How does a binder grip a surface that is both oily and charged? The target, an oxidized purine nucleoside triphosphate hydrolase from Candidatus Kaiserbacteria, presents helices and loops where hydrophobic side chains sit among glutamates, arginines and histidines. Burying the first sort generally pays, while burying the others calls for polar partners. The binder is a nanobody, numbered sequentially along its chain.

Target sequence: MQVTVCFLLREEKVCLAQKRRTYGIGLWNGYGGRVKDGEFVEACAIRETHEESSVHVSPDNLVKTAVVRIYRGGEFQYELHVFLARTWEGEPQESEEMGPPRWFRFNRLGALPLLDMFSDDLVWLPRALSGEKFEADAYLSLEGDATDRVVFRKATFR

Starting nanobody: QVQLQESGGGLVQAGGSLRLSCAVSGSTLSDYNMDWYRQAPGKQRELVASLLGHGDAFYADSVKGRFTITRDNAKNTVYLQMNSLKPEDTAVYYCHAYRRRRKDRGGEEDYWGQGTQVTVSS

Modelled complex:
Amino acid sequence: MQVTVCFLLREEKVCLAQKRRTYGIGLWNGYGGRVKDGEFVEACAIRETHEESSVHVSPDNLVKTAVVRIYRGGEFQYELHVFLARTWEGEPQESEEMGPPRWFRFNRLGALPLLDMFSDDLVWLPRALSGEKFEADAYLSLEGDATDRVVFRKATFR
Amino acid sequence: QVQLQESGGGLVQAGGSLRLSCAVSGSTLSDYNMDWYRQAPGKQRELVASLLGHGDAFYADSVKGRFTITRDNAKNTVYLQMNSLKPEDTAVYYCHAYRRRRKDRGGEEDYWGQGTQVTVSS
């Protein structure tokens, strides 16, 4: 299973919203969802961002920064494709899937709501938001509420 | 009810061109993301081109630069212009429409055409 997330960036802030549905209800995240069987990953990122925030990110403004493989109790769960965008059409709005948008500084320790995000975000998300490109394997606890380790690798994508 | 009808397939020599059409009835084309898939004998069906509702187009690497997906909202029709055709492009081509279900139910609705055969001879 492949999943996308797109983080909208403005200056040194990232737009996050609380999930209203599906996996991770109540957690802060960027906009994204499941890649359909056969769907292009970038198409999914753009489609889900628009559906969840009313924002249109053109393909030229979508920057892939990471691929994170998620494991729970040693078992593979999904592959997360992480995108950034600094230019888009419209303003983020809440939707049926995502709550009201809020802007958080990501260049200051403790500004991100990391304790109210997926536990692996604590380890890799600050690096991705700074523009570092990487691949990673995130090993979560069996319950999925804590991260045992994240193993970083050199990105194979461009 | 939403229906998709493909046309424009046929036999063509390598290097030739074809334009496939997918007419949408029972709903408005602009409400959907539109795809073209293809399936060659003995192979799995693969996504060839995708056109999102906002007009962003995406292509499989094997057809990039040769195929173009477009739409005509006035005719409620999606097209796949196929240029510089190769024998490897021989397949049944399927039109596919999808969107997120509105309101109370999660998931998506999707519709498939019956397919149109494209045969590229050497």
């Amino acid at each position: 299973m492949q999943v996308t997330v797109c983080f909208l960036l403005r200056e040194e802030k990232v737009c996050l919203a609380q999930k209203r549905r599906t996996y991770g209800i109540g957690l802060w995240n960027g906009y994204g969802g499941r890649v359909k069987d056969g769907e292009f990953v970038e198409a999914c990122a753009i489609r889900e961002t628009h559906e969840e925030s009313s924002v249109h990110v053109s393909p030229d403004n979508l920057v892939k920064t990471a691929v994170v493989r998620i494991y729970r109790g040693g078992e593979f769960q999904y592959e997360l494709h992480v995108f950034l965008a600094r230019t888009w059409e419209g303003e983020p709005q809440e939707s049926e899937e995502m709550g009201p948008p809020r802007w958080f500084r990501f260049n200051r320790l403790g500004a991100l709501p990391l304790l109210d995000m997926f536990s692996d975000d604590l380890v890799w998300l600050p690096r991705a938001l700074s523009g570092e490109k990487f691949e990673a394997d995130a090993y979560l606890s069996l319950e999925g509420d804590a991260t045992d380790r994240v193993v970083f690798r050199k990105a194979t994508f461009r | 009810q939403v229906q998709l009808q493909e046309s424009g397939g046929g036999l063509v020599q390598a290097g030739g061109s074809l334009r496939l059409s997918c007419a949408v009835s029972g709903s408005t084309l602009s409400d959907y993301n539109m795809d073209w898939y293809r399936q060659a004998p003995g192979k799995q069906r693969e996504l060839v081109a995708s056109l999102l509702g906002h007009g962003d187009a995406f292509y499989a690497d094997s057809v990039k630069g040769r195929f173009t997906i477009t739409r005509d909202n006035a005719k409620n029709t999606v097209y796949l212009q196929m240029n510089s055709l190769k024998p490897e492009d021989t397949a049944v081509y399927y039109c596919h429409a999808y969107r997120r279900r509105r309101k109370d139910r999660g998931g998506e609705e999707d519709y498939w055409g019956q397919g149109t055969q494209v045969t590229v001879s050497s």

Every structure and every change in binding here is computed, not measured. Each round swaps nanobody residues in the working design, the best so far.

Q: What happens with Asp56 to Thr and Tyr59 to Phe, both in CDR2?

A: Predicted binding is far weaker, and the variant cannot be placed reliably. Asp56 had hydrogen-bonded to target His56 and rested against target Pro59, whereas Tyr59 only grazed target Phe40. That makes Asp56 the likelier cause.

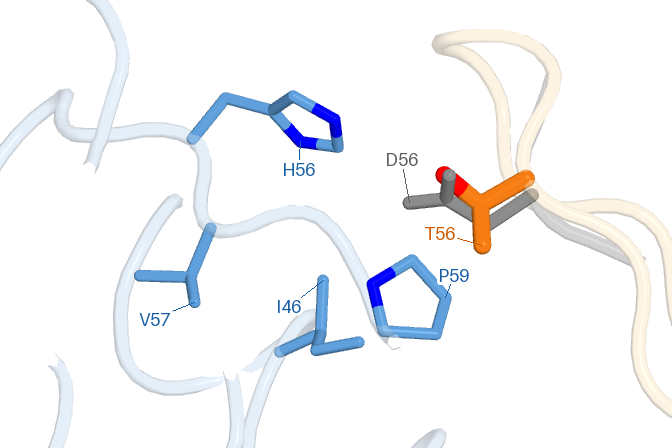
Asp56 to Thr near target His56 and Pro59, with the old side chain gray, the new one orange and target residues blue. Throughout, dashed lines are the polar contacts of just the one model drawn; the text follows the consensus of the predictions, so the two can differ.

Q: And Phe58 to Tyr, in the same loop?

A: A large predicted loss follows, with no dependable model of the complex. Phe58 nestles among target Phe40, Glu42, Ala43, Ile46 and Pro59, and this mostly nonpolar pocket may not accommodate a hydroxyl.

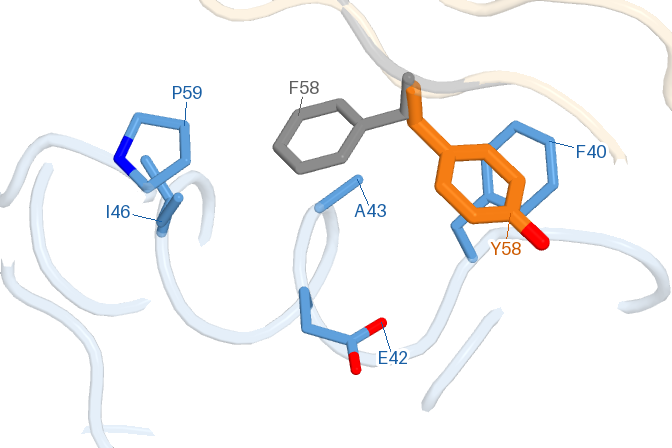
Phe58 to Tyr, overlaid on the earlier pose, among target Phe40, Ile46 and Pro59.

Q: What does His54 to Ile do in CDR2?

A: Predicted affinity rises sharply. Both side chains lie against target His50 and His56, but Ile gives up a hydrogen bond to His50. A nonpolar group, cheaper to strip of water, plausibly suits those rings better. Ile54 joins the working design.

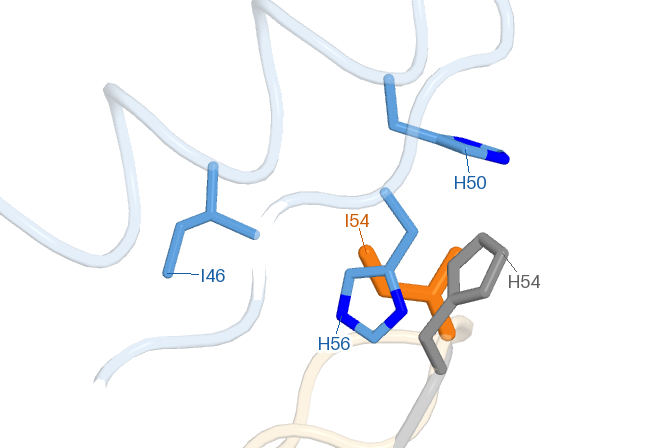
His54 to Ile beside target Ile46, His50 and His56.

Q: How about Leu52 to Tyr, Asp56 to Met, Phe58 to Ile and Glu108 to Asp?

A: Together they are expected to reduce affinity greatly, and the pose becomes uncertain. Leu52 had covered target Ala43, Ile46 and Arg47, and Glu108 in CDR3 had paired with target Lys36. With Asp56 and Phe58 also replaced, blame cannot be assigned.

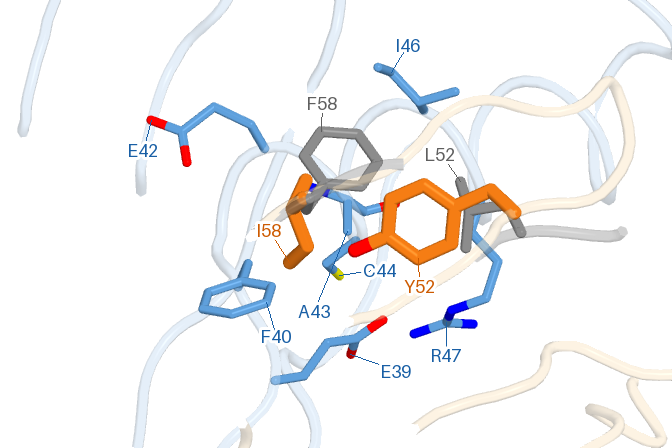
Leu52 to Tyr and Phe58 to Ile, overlaid on the earlier pose, near target Phe40, Ala43, Ile46 and Arg47.

Q: What comes of Asp56 to Ala with Arg105 to Lys?

A: Predicted affinity falls steeply. Ala56 still touches target Pro59 but cannot hydrogen-bond to target His56. Position 105, in CDR3, has no lasting target contact either way.

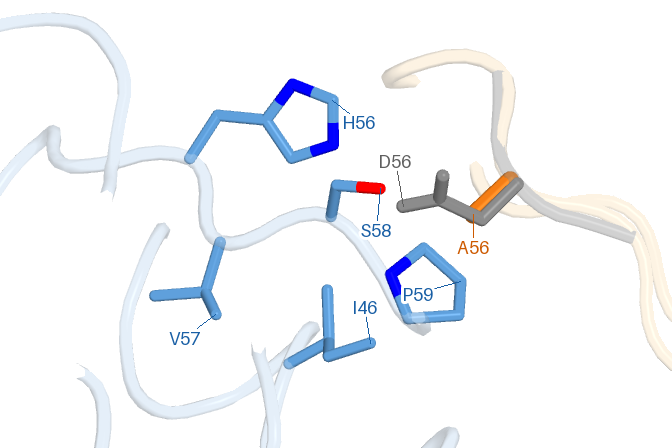
Asp56 to Ala near target His56, Ser58 and Pro59.

Q: What about Leu52 to Phe, Asp56 to Glu, Tyr98 to Arg and Arg105 to Ile?

A: The predicted loss is large, with no trustworthy pose. Tyr98 in CDR3 had lain against target Lys36 and Arg47 and hydrogen-bonded to target Glu39. Arg there might be repelled, or the larger residues at 52 and 56 might not fit.

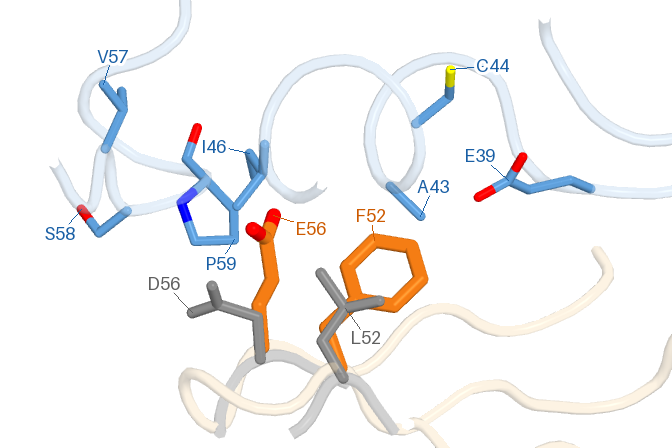
Asp56 to Glu and Leu52 to Phe, overlaid on the earlier pose, near target Ala43, Ile46 and Pro59.

Q: What does Asp56 to Ala do alone?

A: Predicted binding is much weaker. Again the contact with target Pro59 survives and the hydrogen bond to target His56 goes. This swap suffices without Lys105, suggesting that the bond matters.

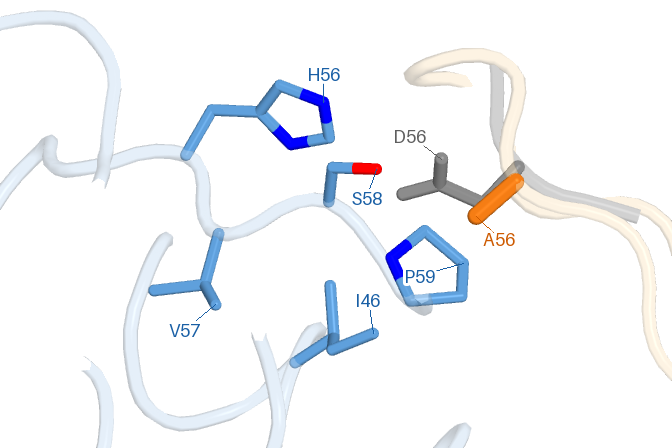
Asp56 to Ala beside target Ile46, His56 and Pro59.

Q: How do Ile54 to Leu and Phe58 to Leu fare?

A: They bring a large predicted loss. Leu54 keeps the target histidines, but Leu58 no longer reaches target Ile46, and the nanobody's Leu52 and Tyr98 lose their hold on target Arg47. An underfilled pocket is one possible cause.

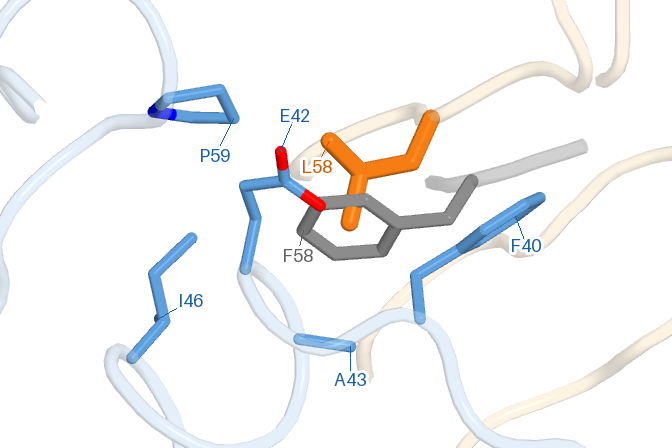
Phe58 to Leu among target Phe40, Ala43, Ile46 and Pro59.

Q: And Ser50 to Thr with Tyr59 to Ser, in CDR2?

A: Predicted binding is stronger. Position 50 still presses on target Phe40, position 59 still skims it, and Arg100 in CDR3 picks up contact with target Glu51. The added methyl of Thr may cover the Phe40 ring better, though neither swap is tested alone. Both are kept.

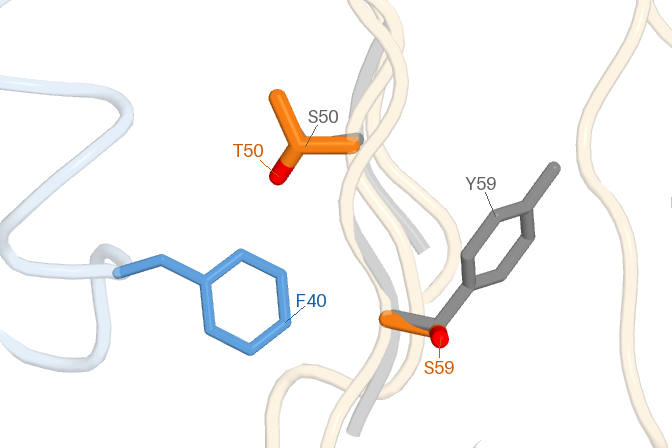
Ser50 to Thr and Tyr59 to Ser beside target Phe40.

Q: What follows from Phe58 to Ile, Ser59 to Glu, Tyr98 to Trp and Arg100 to Tyr?

A: Predicted affinity drops a long way. Ile58 misses target Ile46, Trp98 lacks the hydrogen bond to target Glu39, and Tyr100 forfeits salt bridges to target Glu48, Glu51 and Glu97. Glu59 stays peripheral. A new bridge from nanobody Asp110 to target Lys36 evidently fails to compensate.

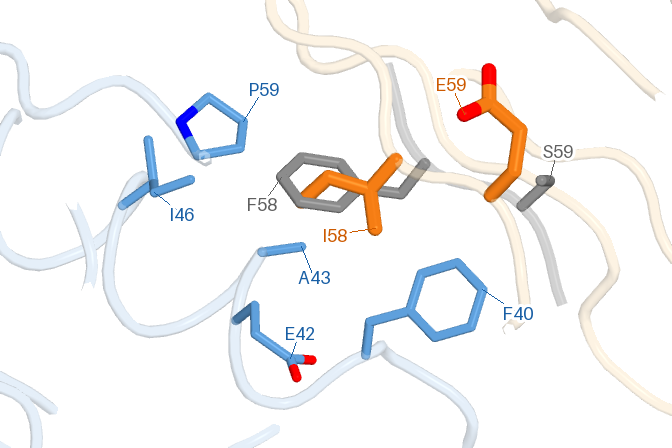
Phe58 to Ile and Ser59 to Glu near target Phe40, Ile46 and Pro59.

Q: What of Asn33 to His, Gly53 to Ser, Ser59 to Tyr and Arg102 to Ser?

A: This set yields a predicted gain. In CDR1, His33 rests against target Arg47, which Asn only brushed, and a flat ring suits arginine's flat end. That may explain the gain, but the credit is shared. Ser53 and Ser102 make no steady target contact, and the restored Tyr59 remains marginal. All four carry forward.

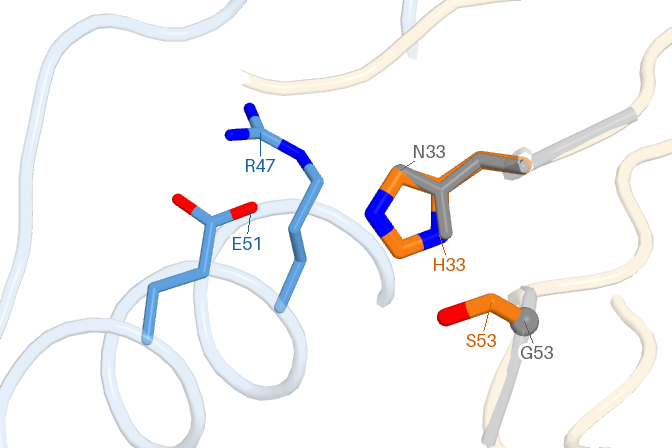
Asn33 to His and Gly53 to Ser near target Arg47 and Glu51.

Q: How does the design respond to Ile54 to Leu, Asp56 to Ile, Tyr59 to Pro and Lys103 to Asn?

A: Predicted binding is far weaker. Positions 54 and 59 keep their contacts, but Ile56 touches target His56 without hydrogen-bonding, and Asn103 in CDR3 scarcely reaches target Arg21 and Glu96, where Lys had rested. The missing bond echoes the Ala56 result.

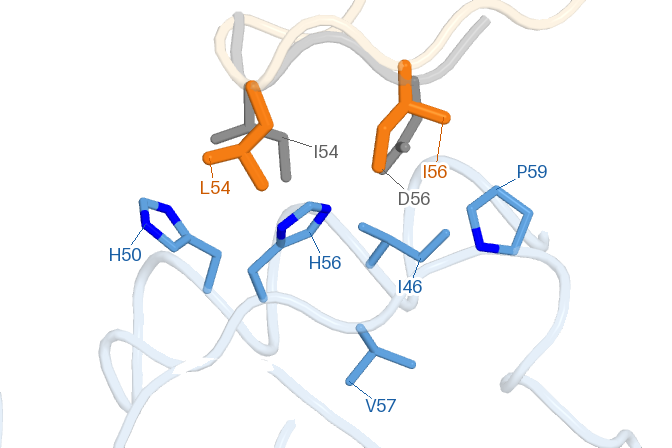
Asp56 to Ile and Ile54 to Leu near target His50, His56 and Pro59.

Q: And Thr50 to Ser with Phe58 to Met?

A: Predicted affinity falls. Ser50 still meets target Phe40, but Met58 loses target Pro59, and nanobody Arg100 lets go of target Glu97. Flexible Met may fill the pocket less well than a ring, although undoing Thr50 could also contribute.

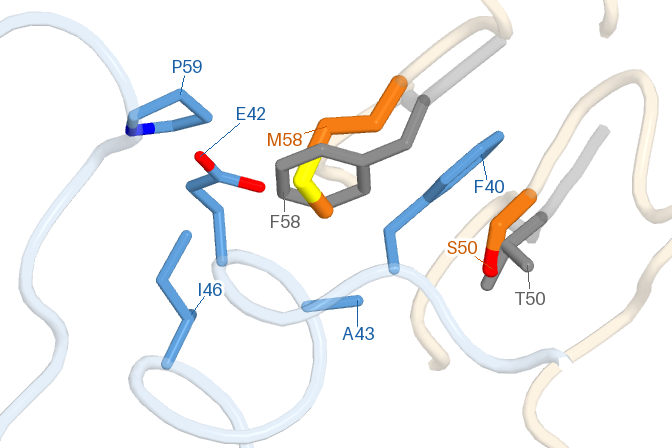
Phe58 to Met and Thr50 to Ser near target Phe40, Ile46 and Pro59.

Q: What does Tyr98 to Glu do?

A: It is expected to reduce affinity. Glu98 forms a salt bridge with target Lys36 but gives up target Arg47 and the hydrogen bond to target Glu39. Nanobody Arg100 also loses its bridges to target Glu48 and Glu51. The new charge pair seems a poor trade for Tyr's ring and hydroxyl.

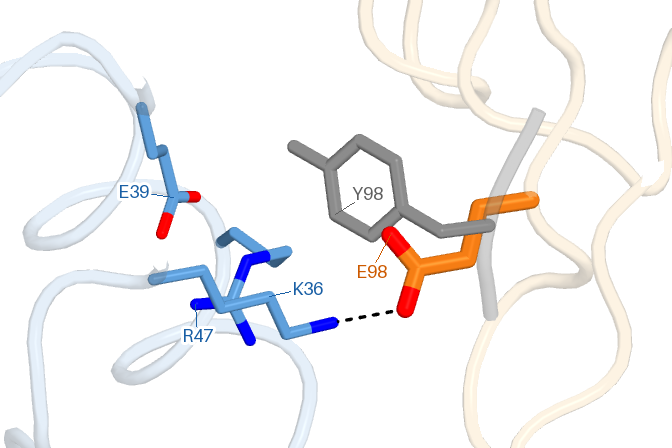
Tyr98 to Glu among target Lys36, Glu39 and Arg47.

Q: What about Leu29 to Val in CDR1 with Arg99 to Pro in CDR3?

A: Predicted binding is essentially unchanged, so the working design stands. Neither position touches the target consistently. Arg100 again loses its bridges to target Glu48 and Glu51, so these may count for little.

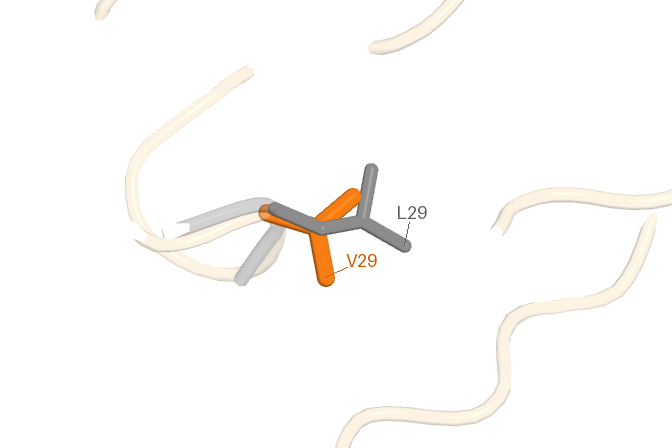
Leu29 to Val, with no target residue near enough to draw.

The best design overall differs from the start by His33, Thr50, Ser53, Ile54 and Ser102. Its interface is modelled with confidence, and its predicted binding is far stronger.

Final nanobody: QVQLQESGGGLVQAGGSLRLSCAVSGSTLSDYHMDWYRQAPGKQRELVATLLSIGDAFYADSVKGRFTITRDNAKNTVYLQMNSLKPEDTAVYYCHAYRRRSKDRGGEEDYWGQGTQVTVSS

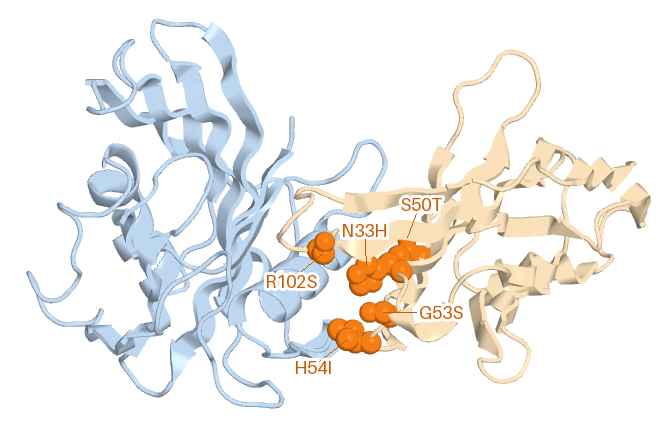
The final complex, target pale blue and nanobody pale orange, with changed side chains as orange spheres.

The predictions favor a largely hydrophobic CDR2 with a precise polar anchor. That means Phe58 spanning the pocket from target Phe40 to Pro59, Ile54 against target His50 and His56, and Asp56 hydrogen-bonded to target His56. In CDR3, they favor Tyr98 lying across target Lys36 and Arg47 while bonding to target Glu39.

Evidence is thinner for Thr50 on target Phe40, His33 on target Arg47, Leu52 on target Ile46, and the charged Arg100 and Glu108, since these change only alongside other swaps. The models advise against adding a hydroxyl to Phe58 or shrinking it, removing the hydrogen bond at 56, and trading Tyr98 for an acid.